# Editing a nanobody against a DUF1811 protein

On one helix of a DUF1811 family protein from Virgibacillus sits a lysine with a valine one turn before it and an isoleucine one turn after. This positive charge between greasy neighbours marks the site where our binder, a nanobody, is modelled to sit.

Target sequence: MAHPYKRYSIEQLQAEEELLREKLQKAEALGQRNYIAVHRRKIEIVRSYMLDASAFRPGDMRELKEDHEHYFKIDEVSGVVAWGHRIHKGNHETSGEREAVLLDLLGEKSK

Starting nanobody: QVQLQESGGGLVQAGGSLRLSCAASGSIFDINFMDWDRQAPGKQRELVATIIIFFPAIYADSVKGRFTISRDNAKNTVYLQMNSLKPEDTAVYYCNATGFPDPGGQGDYWGQGTQVTVSS

Backbone model:
Amino acid sequence: MAHPYKRYSIEQLQAEEELLREKLQKAEALGQRNYIAVHRRKIEIVRSYMLDASAFRPGDMRELKEDHEHYFKIDEVSGVVAWGHRIHKGNHETSGEREAVLLDLLGEKSK
Amino acid sequence: QVQLQESGGGLVQAGGSLRLSCAASGSIFDINFMDWDRQAPGKQRELVATIIIFFPAIYADSVKGRFTISRDNAKNTVYLQMNSLKPEDTAVYYCNATGFPDPGGQGDYWGQGTQVTVSS
Repeated sequence: MAHPYKRYSIEQLQAEEELLREKLQKAEALGQRNYIAVHRRKIEIVRSYMLDASAFRPGDMRELKEDHEHYFKIDEVSGVVAWGHRIHKGNHETSGEREAVLLDLLGEKSK
Repeated sequence: QVQLQESGGGLVQAGGSLRLSCAASGSIFDINFMDWDRQAPGKQRELVATIIIFFPAIYADSVKGRFTISRDNAKNTVYLQMNSLKPEDTAVYYCNATGFPDPGGQGDYWGQGTQVTVSS
């Protein structure tokens, strides 16, 4: 599947992020909860296209920006997402089903 | 230049169904960020449904379980299947595409809207 952001420069992606942040700011000011969720997700996708996907490797254990109780163990990187499983930090059990996480939502490697 | 064309609106009795289509044409375009919004007279525009790659669709609470957003990437078309329609669903429905076709462009495109009227 072709992703449209692959055809854009960093400058174009930054301009897109700026537009989306203006929309997000307006939605926040008006308390429009569903618009907030949509614009935040779009920003995460745009930012994921700005990242170097090769820095994310199968086998990585990564922090999650929005879940402090789990690591994310990567088993595959595809486009702007990493596929894998959440691993509970306290007991190291795999939590839930295999899922995709946007690269922008991954933090530092745990090791 | 991106152009959005909605279709499928009309008059329907309560309990009925309609399927809206939003076809995108023009220069470079990807439907991964296409939304359906609606606005009734005298009311705020509200998000109805959005389709985002790799993630569950987002729906307004008032339409969950009744409406389904889907896409056909080969046709650059997004659909809104509306079942169990209620008079409260009466509105102009707009298709929105955010973010894509031109370097430095505005990145925010709307169709002209399609009227949905649900009679009791």

Every verdict on binding here is computed from structures that are themselves predictions, and nothing is measured. Residues are numbered sequentially along each chain, not by an antibody scheme.

The lysine is target K42, and at the start it forms a salt bridge with binder D35 in CDR1, the first binding loop. CDR2 covers target V38, R41 and I45, while the framework meets target Y35. In CDR3, binder F100 rests on target Y8, and binder D108 pairs with target K23.

## 1. D102G+G104S

The first mutant, D102G+G104S in CDR3, is predicted to be beneficial and becomes the current lead. Neither position holds a steady contact with the target before or after, although binder N32 now rests against target Y5. The contacts don't directly explain the gain, which may come from a change in loop shape or charge.

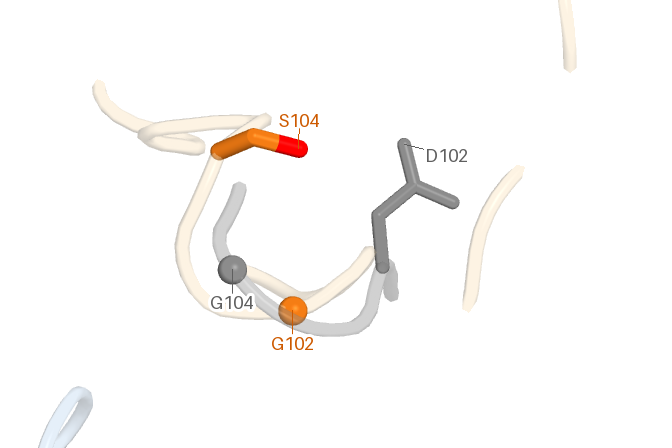
D102G+G104S, with old side chains gray and new ones orange; target residues, blue in the close-ups, are too distant to be drawn here. The close-ups each come from a single predicted structure, whose polar contacts are dashed; the discussion ignores those that don't recur across predictions.

## 2. D35Y+N96Y+F100L

With D35Y+N96Y+F100L, the nanobody is far less likely to bind, by the model. It has no reliable placement on the target. In the current lead, binder D35 pairs with target K42, binder N96 grazes target K23, and binder F100 lies against target Y8 and Q12. Losing the salt bridge is a plausible cause, but any of these edits could contribute.

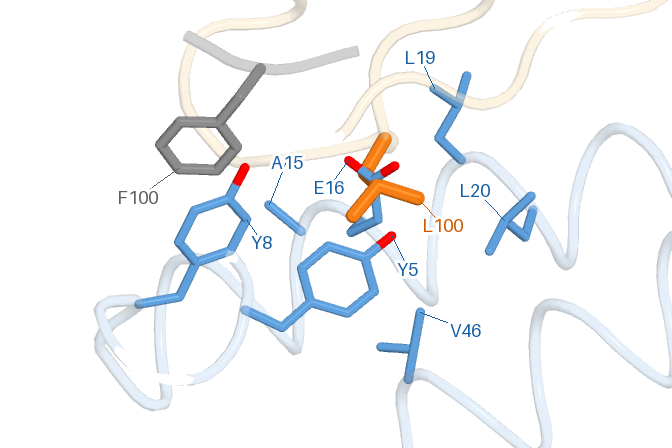
F100L laid onto the earlier design's pose, near target Y5, Y8, A15, E16 and L19.

## 3. N96D+F100I

N96D+F100I comes out behind in the prediction. Neither new CDR3 residue keeps a steady contact, so the phenylalanine's packing against target Y8 and Q12 disappears. Isoleucine may be too short to replace the ring. New contacts elsewhere, including a hydrogen bond from binder T98 to target K42, apparently don't compensate.

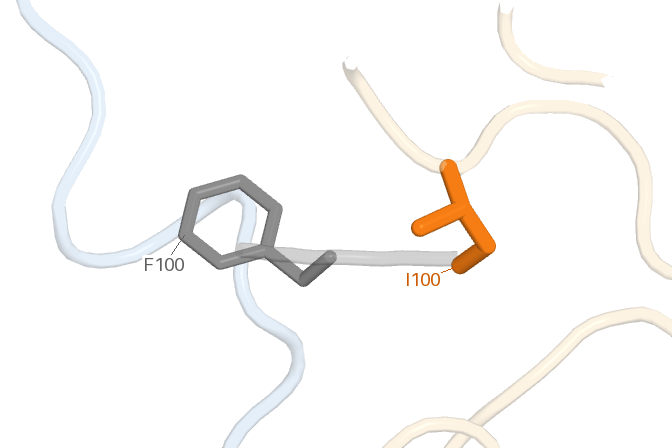
F100I, with the old binder laid onto the new pose and no target residue near enough to draw.

## 4. F33V+D108I

The pair F33V+D108I is predicted to be severely damaging, and the model cannot place the mutant with confidence. One edit removes the CDR1 ring that lies against target Y5 and K42. The other removes the CDR3 charge that pairs with target K23. Either loss could matter, since valine covers less surface and isoleucine cannot form a salt bridge.

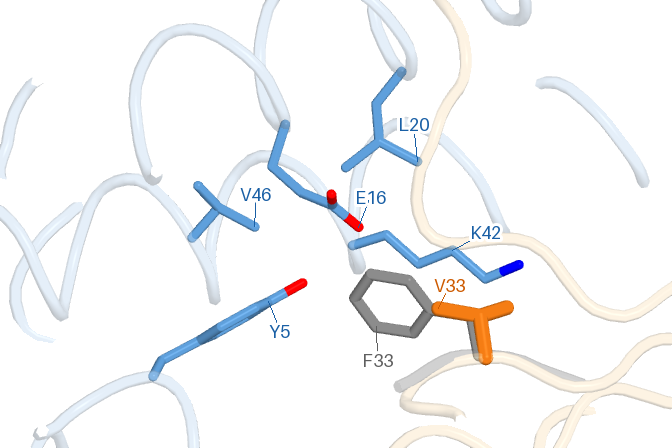
F33V overlaid on the earlier design's pose, among target Y5, E16, L20, K42 and V46.

## 5. N32A+I52F+P103G

N32A+I52F+P103G is predicted to be advantageous, and all three edits carry forward. In CDR2, the larger F52 keeps target R41 and I45 and also reaches K42, plausibly because a flat ring suits the long carbon stems of arginine and lysine. Binder A32 keeps target Y5 but gives up H3, and binder position 103 still has no steady contact.

Elsewhere, binder T98 meets target L19, and binder D30 and Q106 gain hydrogen bonds to target Y8 and A15, respectively. No single edit can take the credit.

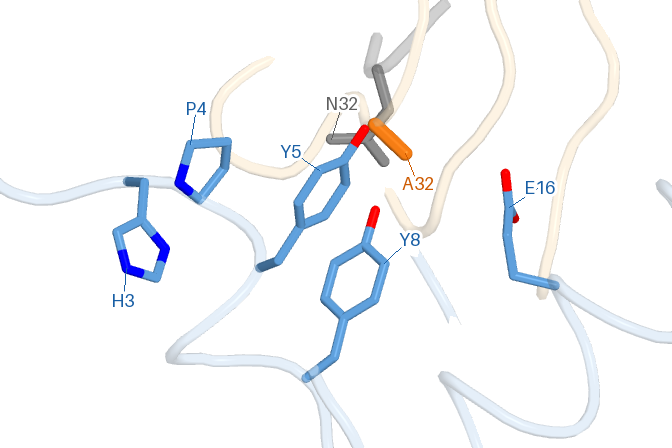
N32A beside target H3, P4, Y5, Y8 and E16.

## 6. F33W+F54P+I58N

The mutant F33W+F54P+I58N comes out ahead in the prediction and takes over as the current lead. Binder W33 keeps target Y5, K42 and I45, trades V46 for H3, and adds a hydrogen bond to Y5. Tryptophan offers a broader ring and an NH donor, which may suit this partly polar patch.

The CDR2 edits could also contribute, though their contacts are faint. Binder P54 skims target M1, H3 and Y49, and binder N58 only brushes target V38, where isoleucine sat more closely.

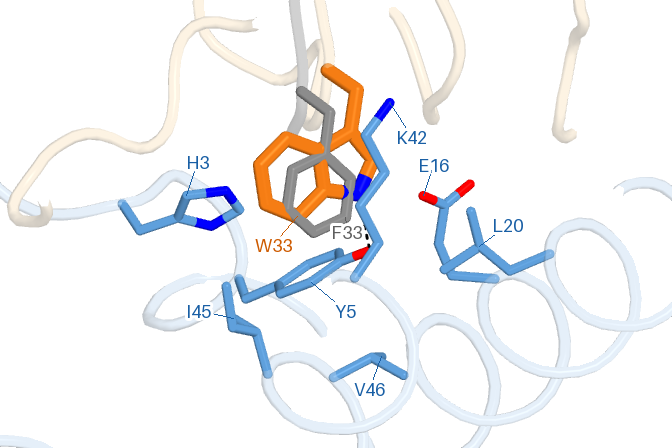
F33W surrounded by target residues including H3, Y5, K42, I45 and V46.

## 7. I53P+P54S

I53P+P54S, which moves a proline one place back in CDR2, is predicted to be helpful, and both edits join the current lead. Binder I53 lay against target M1, whereas P53 nestles against target H3 and I45. Binder S54 has no steady contact, and binder F52 regains target I45, lost in the previous step. The relocated proline may shape the loop to fit this patch.

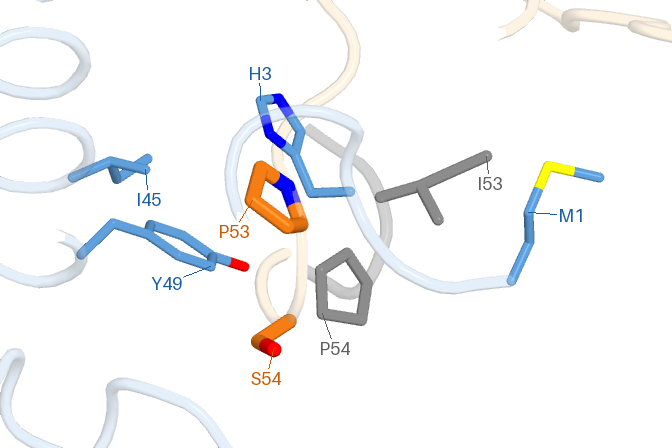
I53P+P54S next to target M1, H3, I45 and Y49.

## 8. D35R+G99Q

D35R+G99Q is predicted to be strongly deleterious, leaving no trustworthy pose. Arginine puts a positive charge where binder D35 paired with target K42, so repulsion is a reasonable guess. Binder G99 only grazes target Y8 and E16, but a glutamine there might also crowd the interface or strain CDR3.

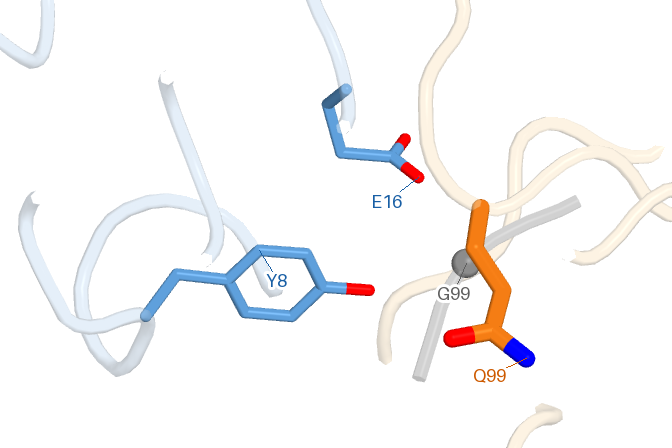
G99Q placed on the earlier design's pose, by target Y8 and E16.

## 9. G107L+D108S

Changing CDR3 with G107L+D108S puts the design far behind in the prediction. The salt bridge to target K23 vanishes, and binder L107 merely skims target Q12 and E16, where glycine skimmed L19. The nanobody shifts, and CDR1 loses contacts with target H3, R7 and Y8. This suggests that these CDR3 positions help set the whole pose.

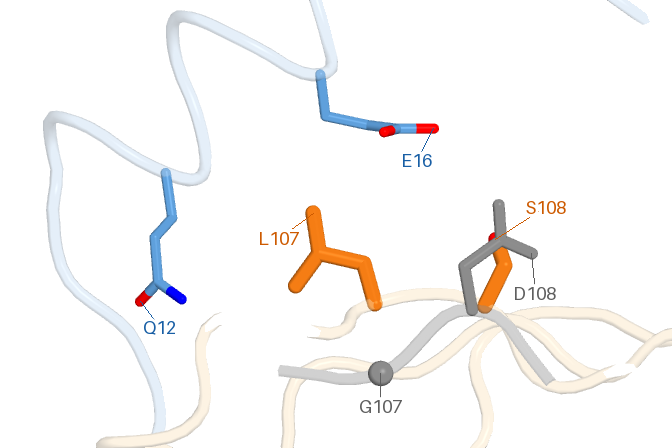
G107L+D108S, with the old binder laid onto the new pose near target Q12 and E16.

## 10. N58R+F100Y

By the model, N58R+F100Y makes binding less likely. Binder R58 keeps asparagine's contacts with target N34 and V38. Binder Y100, however, leaves target Y8 and Q12 and lies against A15 and L19, while binder F29 loses hold of target R7. The added hydroxyl may fit poorly where phenylalanine sat, though the arginine cannot be cleared of blame.

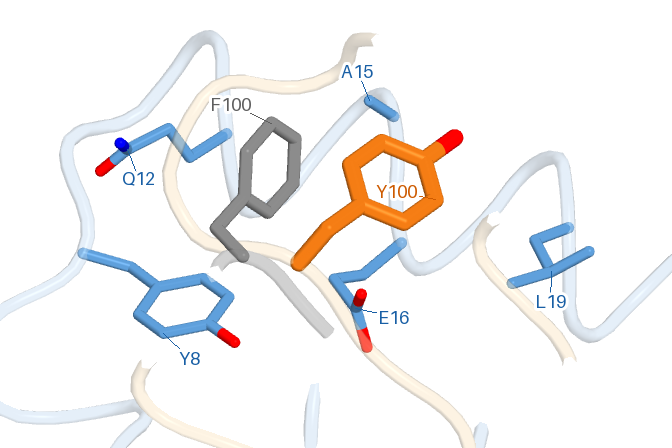
F100Y alongside target Y8, Q12, A15, E16 and L19.

## 11. F55W+Y59D+G107L

The combination F55W+Y59D+G107L is predicted to be very harmful. In the current lead, binder F55 covers hydrophobic target V81 and L102, while binder Y59 and G107 lightly touch target N34 and L19, respectively. The mutant has no dependable pose to compare. Tryptophan may be too bulky, but G107L is also suspect, having featured in mutant 9.

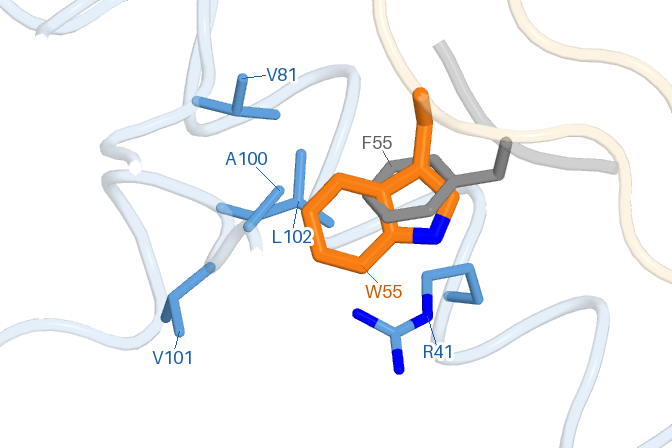
F55W with target R41, V81, A100, V101 and L102.

## 12. F29S+D30S

F29S+D30S in CDR1 is predicted to be damaging. The backbone hydrogen bonds to target R7 and Y8 survive, and binder S30 now rests on that tyrosine. Target R7, however, loses both the ring of binder F29 and the salt bridge from binder D30. Small, neutral serines seem a poor substitute beside an arginine.

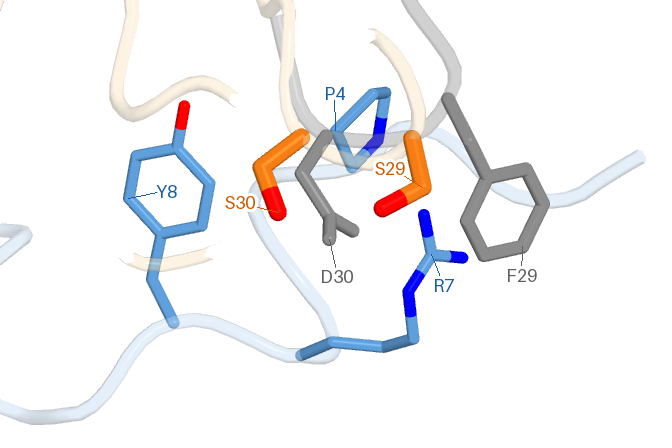
F29S+D30S near target P4, R7 and Y8.

## 13. A32K+F52L+T98I

A32K+F52L+T98I leaves the nanobody much less likely to bind, by the model, and its placement is uncertain. Binder A32 normally tucks against target Y5, with backbone hydrogen bonds to H3 and Y8, so lysine may not fit. The other edits remove a ring from target V38, R41 and I45 and enlarge the side chain facing target L19. Their effects cannot be separated.

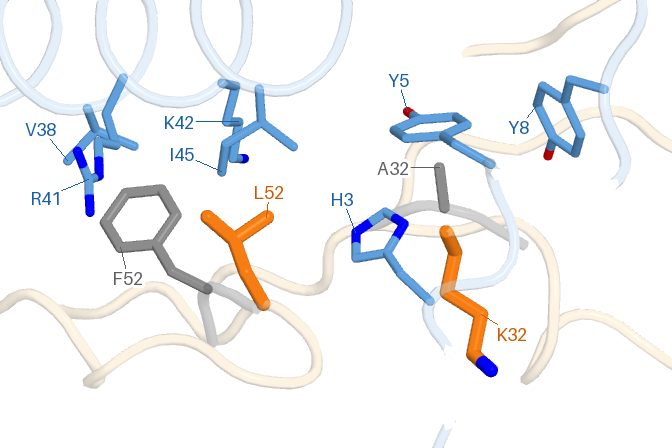
A32K+F52L among target H3, Y5, Y8, V38, R41, K42 and I45.

## 14. N58I+G107D

In the prediction, N58I+G107D comes out far behind. Binder I58 gives up the hydrogen bond to target N34 and the contact with V38, settling on R41, while binder D107 finds no steady partner. The pose shifts, and binder F29 and D30 release target R7. Earlier leads carried I58, so the aspartate may be the greater problem, perhaps because the loop needs glycine's flexibility.

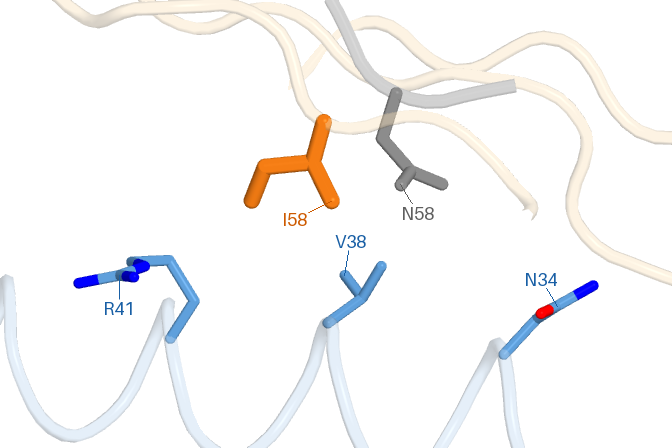
N58I beside target N34, V38 and R41.

## 15. F29S+P53I

The mutant F29S+P53I is predicted to be deleterious. Binder S29 again keeps the backbone hydrogen bond to target R7 without the packing. Binder I53 still touches target H3 but lacks proline's contact with I45. Both lost contacts fit the results of mutants 7 and 12, although neither edit is tested alone.

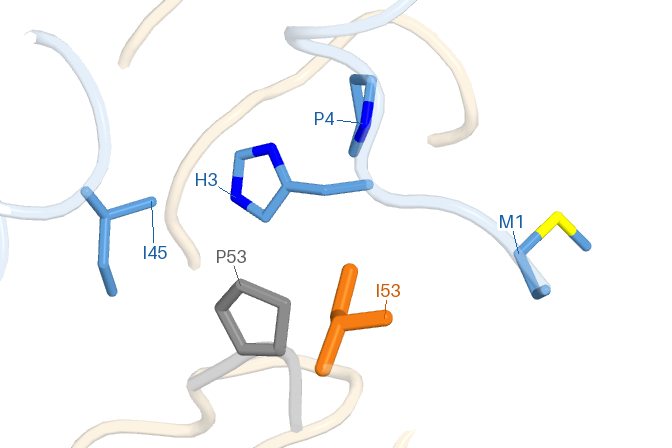
P53I next to target M1, H3, P4 and I45.

## 16. N58H+D108Y

Together, N58H+D108Y are predicted to be harmful. Binder H58 preserves the contacts with target N34 and V38. Binder Y108 still reaches target K23, but through packing and a hydrogen bond instead of a salt bridge. The missing charge is the likelier explanation, and the retained contact may be why this setback is milder than those involving D108I and D108S.

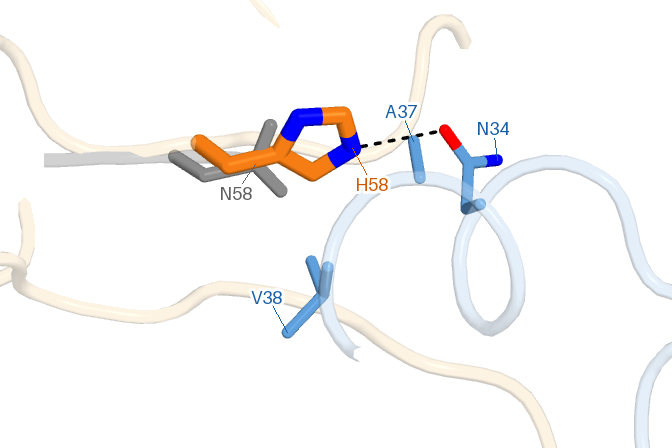
N58H with target N34, A37 and V38.

## What this target wants from a binder

The best design is mutant 7, which the model finds far more likely to bind than the start. It carries N32A+F33W+I52F+I53P+F54S+I58N+D102G+P103G+G104S.

Final nanobody: QVQLQESGGGLVQAGGSLRLSCAASGSIFDIAWMDWDRQAPGKQRELVATIFPSFPANYADSVKGRFTISRDNAKNTVYLQMNSLKPEDTAVYYCNATGFPGGSGQGDYWGQGTQVTVSS

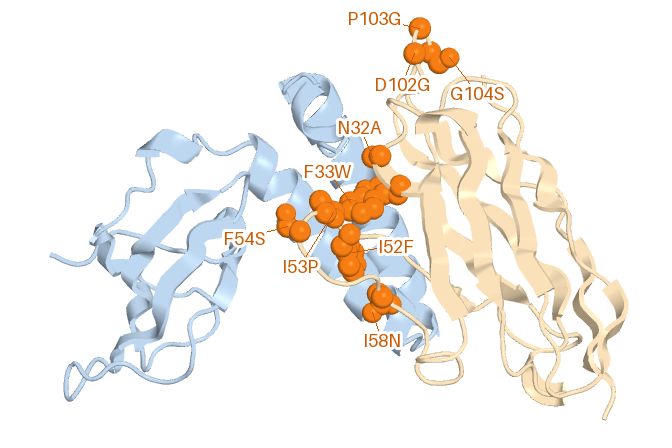
The whole final complex, with the target pale blue, the binder pale orange and side chains that differ from the start as orange spheres.

Because the edits always come in groups, preferences at single positions are inferences. The predictions favor acidic partners for the target's positive charges: binder D35 for target K42, binder D108 for target K23, and binder D30 for target R7. Every mutant that replaces one of these aspartates falls behind.

They also favor aromatic rings around those charges. Binder F29 lies on target R7, binder W33 spans target H3, Y5, K42 and I45, and binder F52 covers target V38, R41 and I45. Binder F55 meets target V81 and L102, while binder F100 fits against target Y8, Q12, A15 and E16.

Between the rings, the predictions favor compact binder residues: alanine at 32, proline at 53, a hydrogen-bonding asparagine at 58, and glycine at 99 and 107. They argue against removing or reversing the negative charges, shrinking the rings, adding a hydroxyl to binder F100, and putting bulk or charge where that alanine and those glycines sit.